Side-chain preferences of a minibinder along a strand of TsaE

A phenylalanine on a helix, lying beside a β-strand with backbone groups free to pair, is the most distinctive residue of this site on TsaE, a tRNA threonylcarbamoyladenosine biosynthesis protein from Flavobacteriales. All structures and outcomes here are computed predictions; nothing is measured.

The target sequence is: MNKCLIFESLKIETILELNYGIEEIKEVSDFILQNTDGKILLVCGDVGSGKTTLIKEICKQLKVTDKVSSPTYTLINEYACNDGLVIHMDLYRVENNEDINDLGLFEYFDNKFIIIEWPELIMTDLDINHTILKIDFINTNKRKINLTNITV

The starting 71-residue minibinder is: NGKNFEIPIEITDNVRLIFRLTGVESKKQLEKVFEKLRRKAKEVAKQFGGDEEKVLNDFEAKKDEILKKFQ

Computed backbone of the complex, before any changes:
Amino acid sequence: MNKCLIFESLKIETILELNYGIEEIKEVSDFILQNTDGKILLVCGDVGSGKTTLIKEICKQLKVTDKVSSPTYTLINEYACNDGLVIHMDLYRVENNEDINDLGLFEYFDNKFIIIEWPELIMTDLDINHTILKIDFINTNKRKINLTNITV
Amino acid sequence: NGKNFEIPIEITDNVRLIFRLTGVESKKQLEKVFEKLRRKAKEVAKQFGGDEEKVLNDFEAKKDEILKKFQ
Repeated sequence: MNKCLIFESLKIETILELNYGIEEIKEVSDFILQNTDGKILLVCGDVGSGKTTLIKEICKQLKVTDKVSSPTYTLINEYACNDGLVIHMDLYRVENNEDINDLGLFEYFDNKFIIIEWPELIMTDLDINHTILKIDFINTNKRKINLTNITV
Repeated sequence: NGKNFEIPIEITDNVRLIFRLTGVESKKQLEKVFEKLRRKAKEVAKQFGGDEEKVLNDFEAKKDEILKKFQ
């Protein structure tokens, strides 16, 4: 029993930090998708950091043909792709965990790919594998991302 | 319980790879993990046009440093 517990306690995070320019957005999106170990992508970044522009490109590479926009007021958008649904959530207006339960958020996790903007309310409480993408503004022509894979 | 390590690797001027290990209790756990991490470092170096030899040498040196902490 103790030997099995030793192997079960090990946590591995793979963190990729990348500086990029706006003209490199296709390459950055490809990098994110190639380096996301799960299907749940939590996207952190301030207003104006470039989150929505990057999410649009990620969705394009996932073969979404719907128009992609942040679902700040609708909370959840569903996009068709060739082998399932891409779920796009925005939790900016969600105030507490009781609202999360009322939304049935976790029922959406059986889909092809899940993108959650403003995920901070739920970020530390997820019991499934996920990837955290943090986007920082550096200057007019540069952004920095930090991509962290969390294995549970 | 266990030891924690970070393995930061500069891939290029713009790309940095960091492995963070939490709860390491034995050398045996590490040996399987290091093989996987080494392959990942090589893959990332290829993807971004990094110097593969330099990246892998840096990884090996940091691996050896970590392994010493279990003897």

The binder's second strand pairs with the target strand: binder N14 (in the preceding loop), R16, I18, R20 and T22 form backbone hydrogen bonds with target N19, E17, I15, E13 and K11, respectively. The binder's first helix runs alongside and reaches the target phenylalanine, F31. Substitutions always refer to the binder, and each design is made from and compared with the current lead, initially the starting sequence.

The first design, N14Y+R20H, replaces the loop asparagine resting on target N19 and the strand arginine that forms a salt bridge with target E13 and lies against I15. Predicted binding is greatly reduced, and the binder cannot be placed reliably. A shorter, mostly neutral histidine would probably lose the salt bridge, but the bulky tyrosine may also contribute.

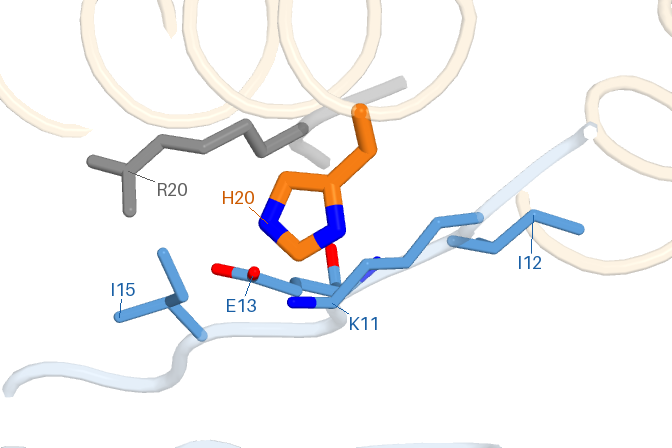
R20H laid onto the earlier pose, with the old side chain in gray, the new one in orange and target K11, I12, E13 and I15 in blue. In every panel, a dashed line is a polar contact in that particular model; the text follows the consensus of the predictions, so the two can differ.

I18L+V33G alters two hydrophobic contacts: strand residue I18 against target I15, and helix residue V33 against target I12. This design is expected to be a much weaker binder. Leucine keeps the isoleucine's contacts, whereas glycine hardly reaches I12, and binder N14, R20 and L21 lose packing against target N19, I15 and I12. Glycine is the likelier cause, since it removes a nonpolar side chain and tends to destabilize helices.

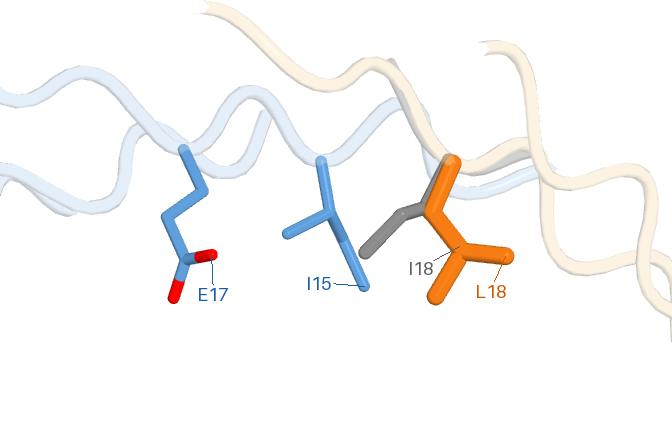
I18L beside target I15 and E17.

In G2P+E25Q, both positions lie in loops; G2 has no lasting target contact and E25 only grazes target S9. Predicted binding is essentially unchanged. Proline and glutamine remain just as peripheral, which probably explains the indifference.

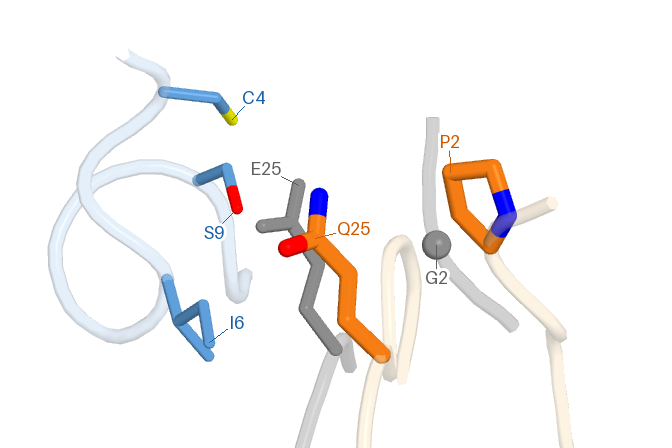
E25Q and G2P with target C4, I6 and S9.

R16D+Q29E replaces the strand arginine that forms a salt bridge with target E17 and the helix glutamine lying against target F7. Predicted binding is reduced. Aspartate keeps the backbone pairing but brings a negative charge close to E17, while the new glutamate shifts to target L10. Packing also rearranges elsewhere, with binder V33 and K40 slipping off target I12 and T14. Charge repulsion is a plausible cause, though inseparable from these shifts.

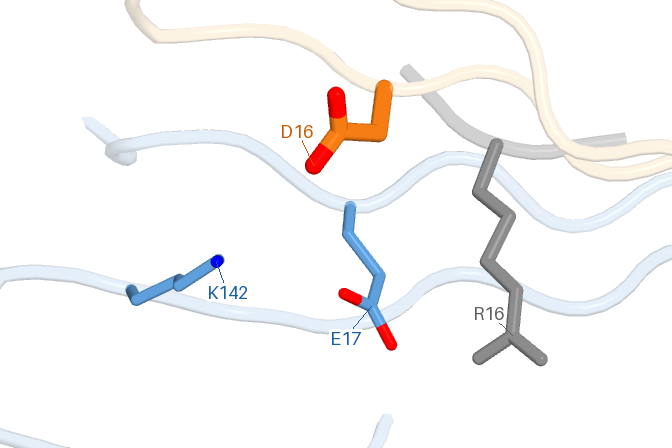
R16D with target E17 and K142.

N14F+V15T changes neighbours at the entry to the binder strand, which touch target N19 and L18, respectively. The expected result is a far weaker binder, with no dependable bound arrangement. Either a large ring suits the loop poorly or threonine's hydroxyl is unwelcome against leucine, or both; there are no contacts to test these guesses.

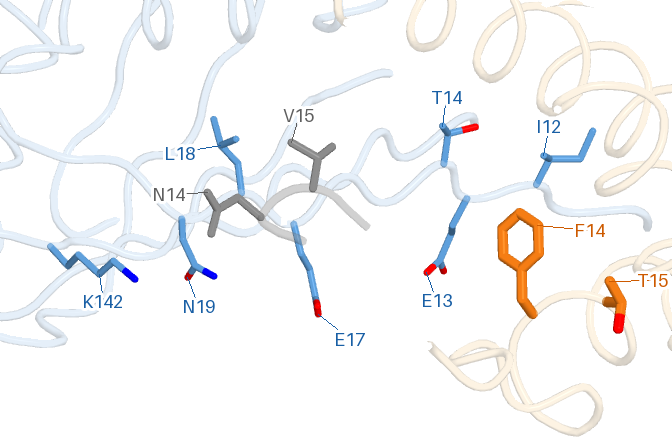
N14F and V15T laid onto the earlier pose, with target residues including E17, L18 and N19.

V24I+F48L enlarges the strand valine against target L10 and shrinks the helix phenylalanine against target L18 and F31. Predicted binding stays about the same. Isoleucine still meets L10, and leucine retains F31 but not L18; binder K40 also loses its hydrogen bond to target N35. A nonpolar side chain at position 48 apparently suffices without being aromatic.

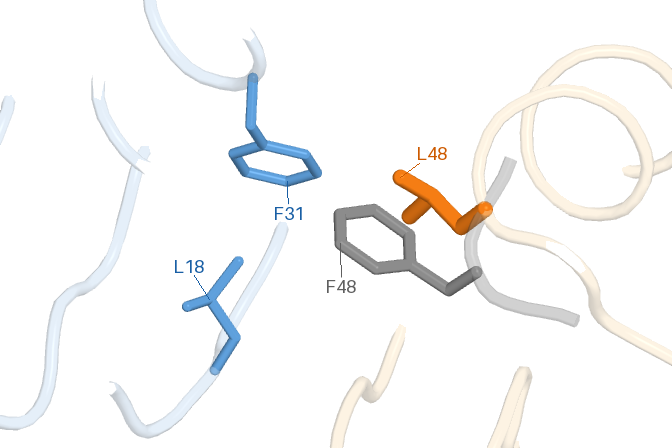
F48L beside target L18 and F31.

In L17R+Q47A, the original strand leucine sits against target L16 and the helix glutamine against target F31. Predicted binding falls sharply, and no reliable complex emerges. Forcing a charge into a hydrophobic contact is the likely problem, although alanine also offers F31 less surface.

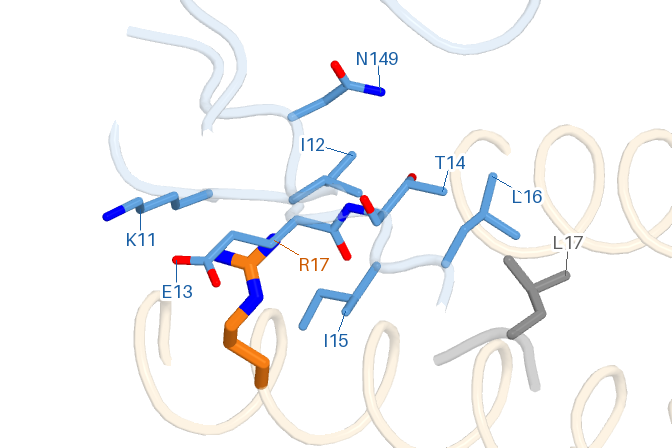
L17R laid onto the earlier pose, with target K11 through L16 and N149.

R16H+F48L changes the arginine paired with target E17 and, again, the phenylalanine touching target L18 and F31. The design is expected to bind about as well as the current lead. Histidine keeps the backbone pairing without the salt bridge, and leucine again holds F31. That bridge therefore seems dispensable, suggesting that R16D+Q29E suffers from something beyond its loss.

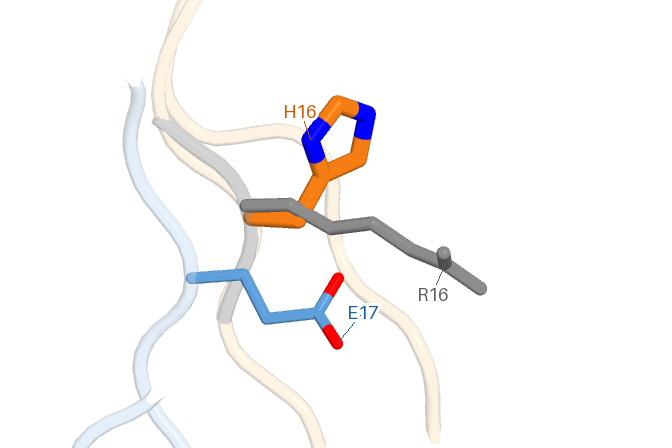
R16H beside target E17.

S26I+V33W replaces a loop serine with no persistent target contact and the helix valine against target I12. A weaker binder is predicted. Isoleucine stays off the interface and tryptophan still touches I12, but distant packing of binder N14 and F48 against target N19 and L18 disappears. The large indole may disturb how the whole binder sits.

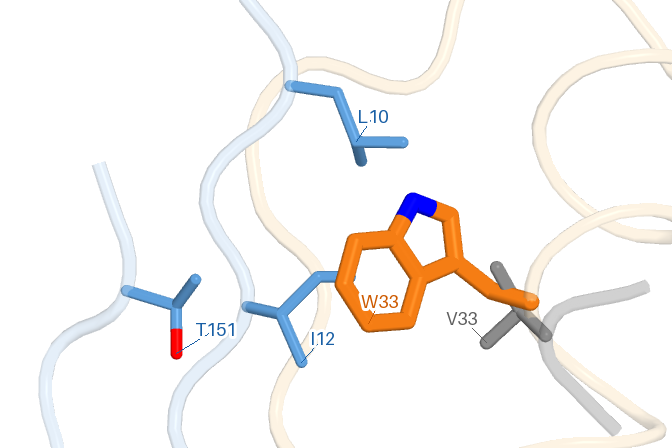
V33W with target L10, I12 and T151.

F19H+R20E alters adjacent strand residues, the phenylalanine covering target T14 and the arginine that engages target E13 and I15. Predicted binding is greatly reduced, leaving the binder's placement uncertain. Glutamate would face the like charge of E13, and histidine offers less nonpolar surface than phenylalanine. Together with N14Y+R20H, this suggests that R20 matters, though neither design isolates it.

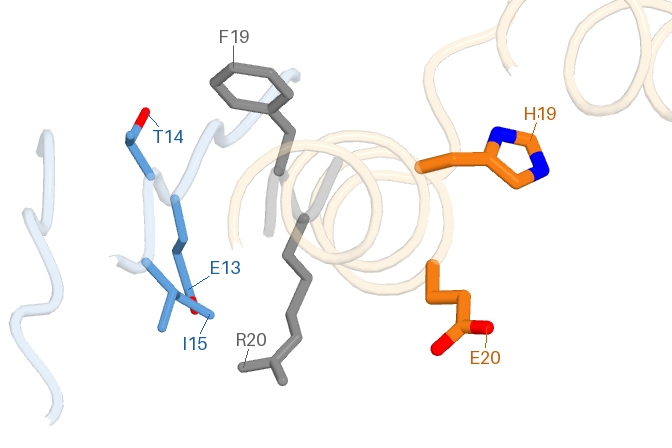
R20E and F19H laid onto the earlier pose, with target E13, T14 and I15.

N14E+L21M replaces the loop asparagine paired with target N19 and the strand leucine against target I12. There is no appreciable change in predicted binding. Glutamate keeps the backbone pairing and adds a hydrogen bond to N19, and methionine covers I12, while binder V24 and F48 lose packing against target L10 and L18. Both positions seem to accept a replacement of broadly similar polarity.

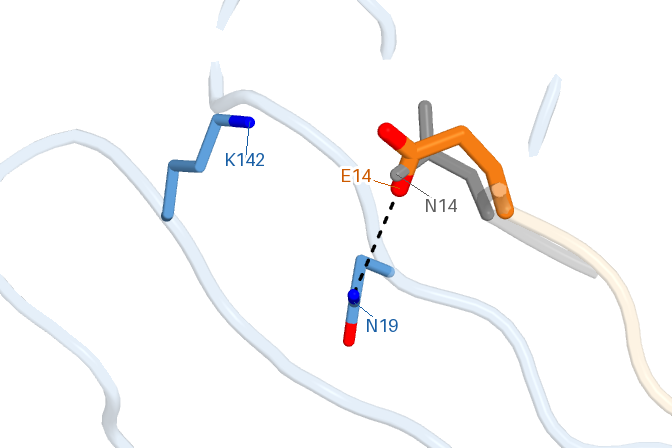
N14E with target N19 and K142.

I18T+E25R exchanges the strand isoleucine lying against target I15 and the loop glutamate that brushes target S9. Predicted binding is improved, and this design becomes the current lead, carrying both substitutions forward. The contacts do not explain the gain: threonine keeps only the backbone pairing, arginine finds no steady partner, binder N14 loosens from target N19, and binder R16 loses its salt bridge. Possibly threonine preserves the strand through its β-branching while the charge reversal suits an acidic target.

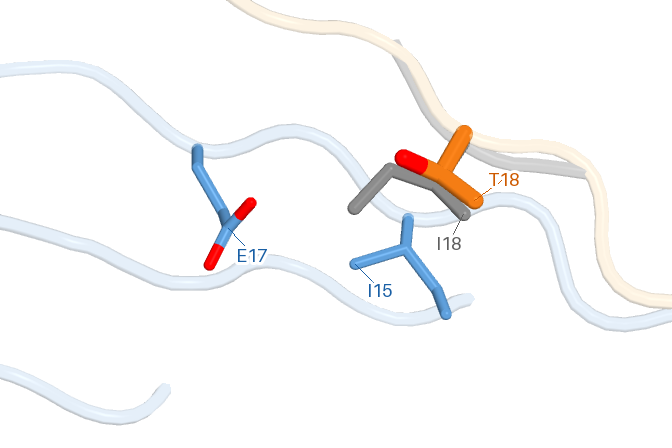
I18T beside target I15 and E17.

T22I+Q47I changes the strand threonine paired with target K11 and the helix glutamine, which in the current lead only skims target F31 and Q34. Predicted binding is reduced. Binder I47 nestles against target E27, D30 and F31, but binder I22 now pairs with target E13, against which R20 no longer packs. The altered strand pairing may outweigh the added helix contact.

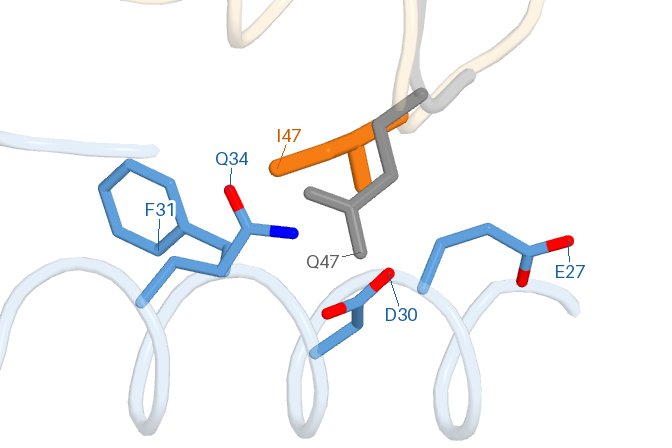
Q47I with target E27, D30, F31 and Q34, the old binder laid onto the new pose.

N14D+V33I replaces the loop asparagine, now only lightly touching target E17, L18 and N19, and the helix valine against target I12. This design is expected to be a stronger binder and becomes the current lead, with both substitutions kept. Aspartate remains marginal, whereas isoleucine reaches target L10 as well as I12. Its extra carbon plausibly fills space without the bulk of tryptophan, although a contribution from aspartate cannot be excluded.

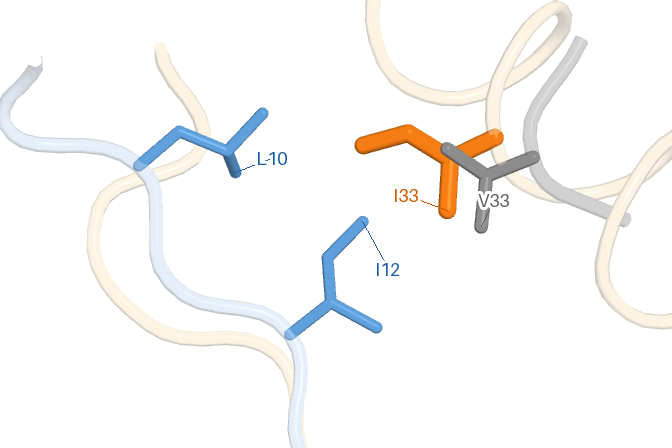
V33I beside target L10 and I12.

G2P+K40R alters the loop glycine outside the interface and the helix lysine that lies against target T14 and hydrogen-bonds to N35. Predicted binding is effectively unchanged, so the current lead stands. Proline makes no lasting contact, and arginine keeps the N35 bond without the T14 packing, suggesting that either long, basic side chain serves.

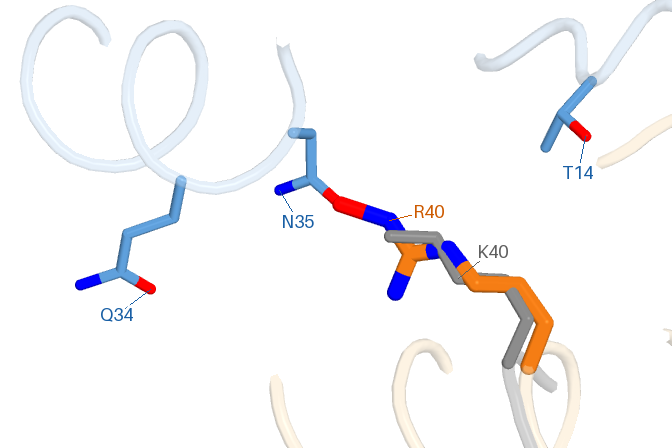
K40R with target T14, Q34 and N35.

K36P+K40R replaces two helix lysines: K36, which has no steady target partner, and K40, which meets target T14 and N35. The design is predicted to bind more weakly. Proline gains no contact, while arginine loses the N35 bond and merely grazes target T14, D37 and N149. Since K40R is tolerated alongside G2P, the probable cause is proline distorting the helix.

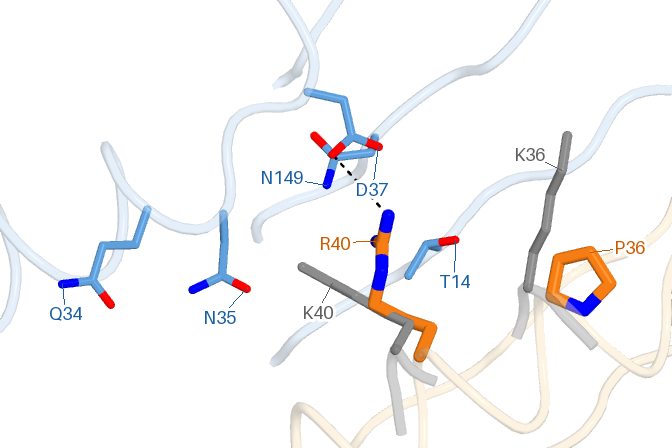
K40R and K36P with target T14, Q34, N35, D37 and N149.

The best design overall is N14D+I18T+E25R+V33I, which has a confidently modelled interface and is expected to be a stronger binder than the start.

Its sequence is: NGKNFEIPIEITDDVRLTFRLTGVRSKKQLEKIFEKLRRKAKEVAKQFGGDEEKVLNDFEAKKDEILKKFQ

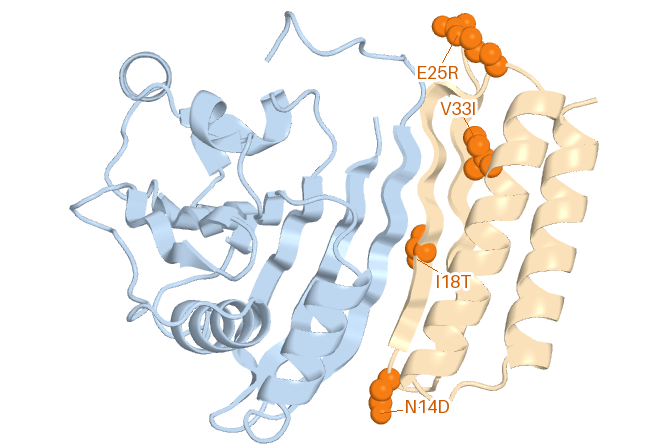
The final complex, with the target in pale blue, the binder in pale orange and side chains that differ from the start as orange spheres.

The predictions favor a binder whose positions 16, 18, 20 and 22 pair through their backbones with target E17, I15, E13 and K11. Along this row, arginine appears preferred at 20, opposite target E13, while 16 accepts histidine and 18 accepts threonine. Nonpolar side chains at binder 17, 19 and 21 cover target L16, T14 and I12. On the binder helix, the favored arrangement is a medium aliphatic residue at 33, with isoleucine spanning target L10 and I12, valine at 44 against target L16, lysine or arginine at 40 and glutamine at 47 for hydrogen bonds to target N35, and phenylalanine or leucine at 48 against target F31.

Because the substitutions come in pairs, individual liabilities remain inferences. The predictions argue against acidic residues facing target E13 or E17 and, on the binder, a charge at 17, aromatic rings at 14, glycine or tryptophan at 33, proline within the first helix, and changes that shift the strand pairing.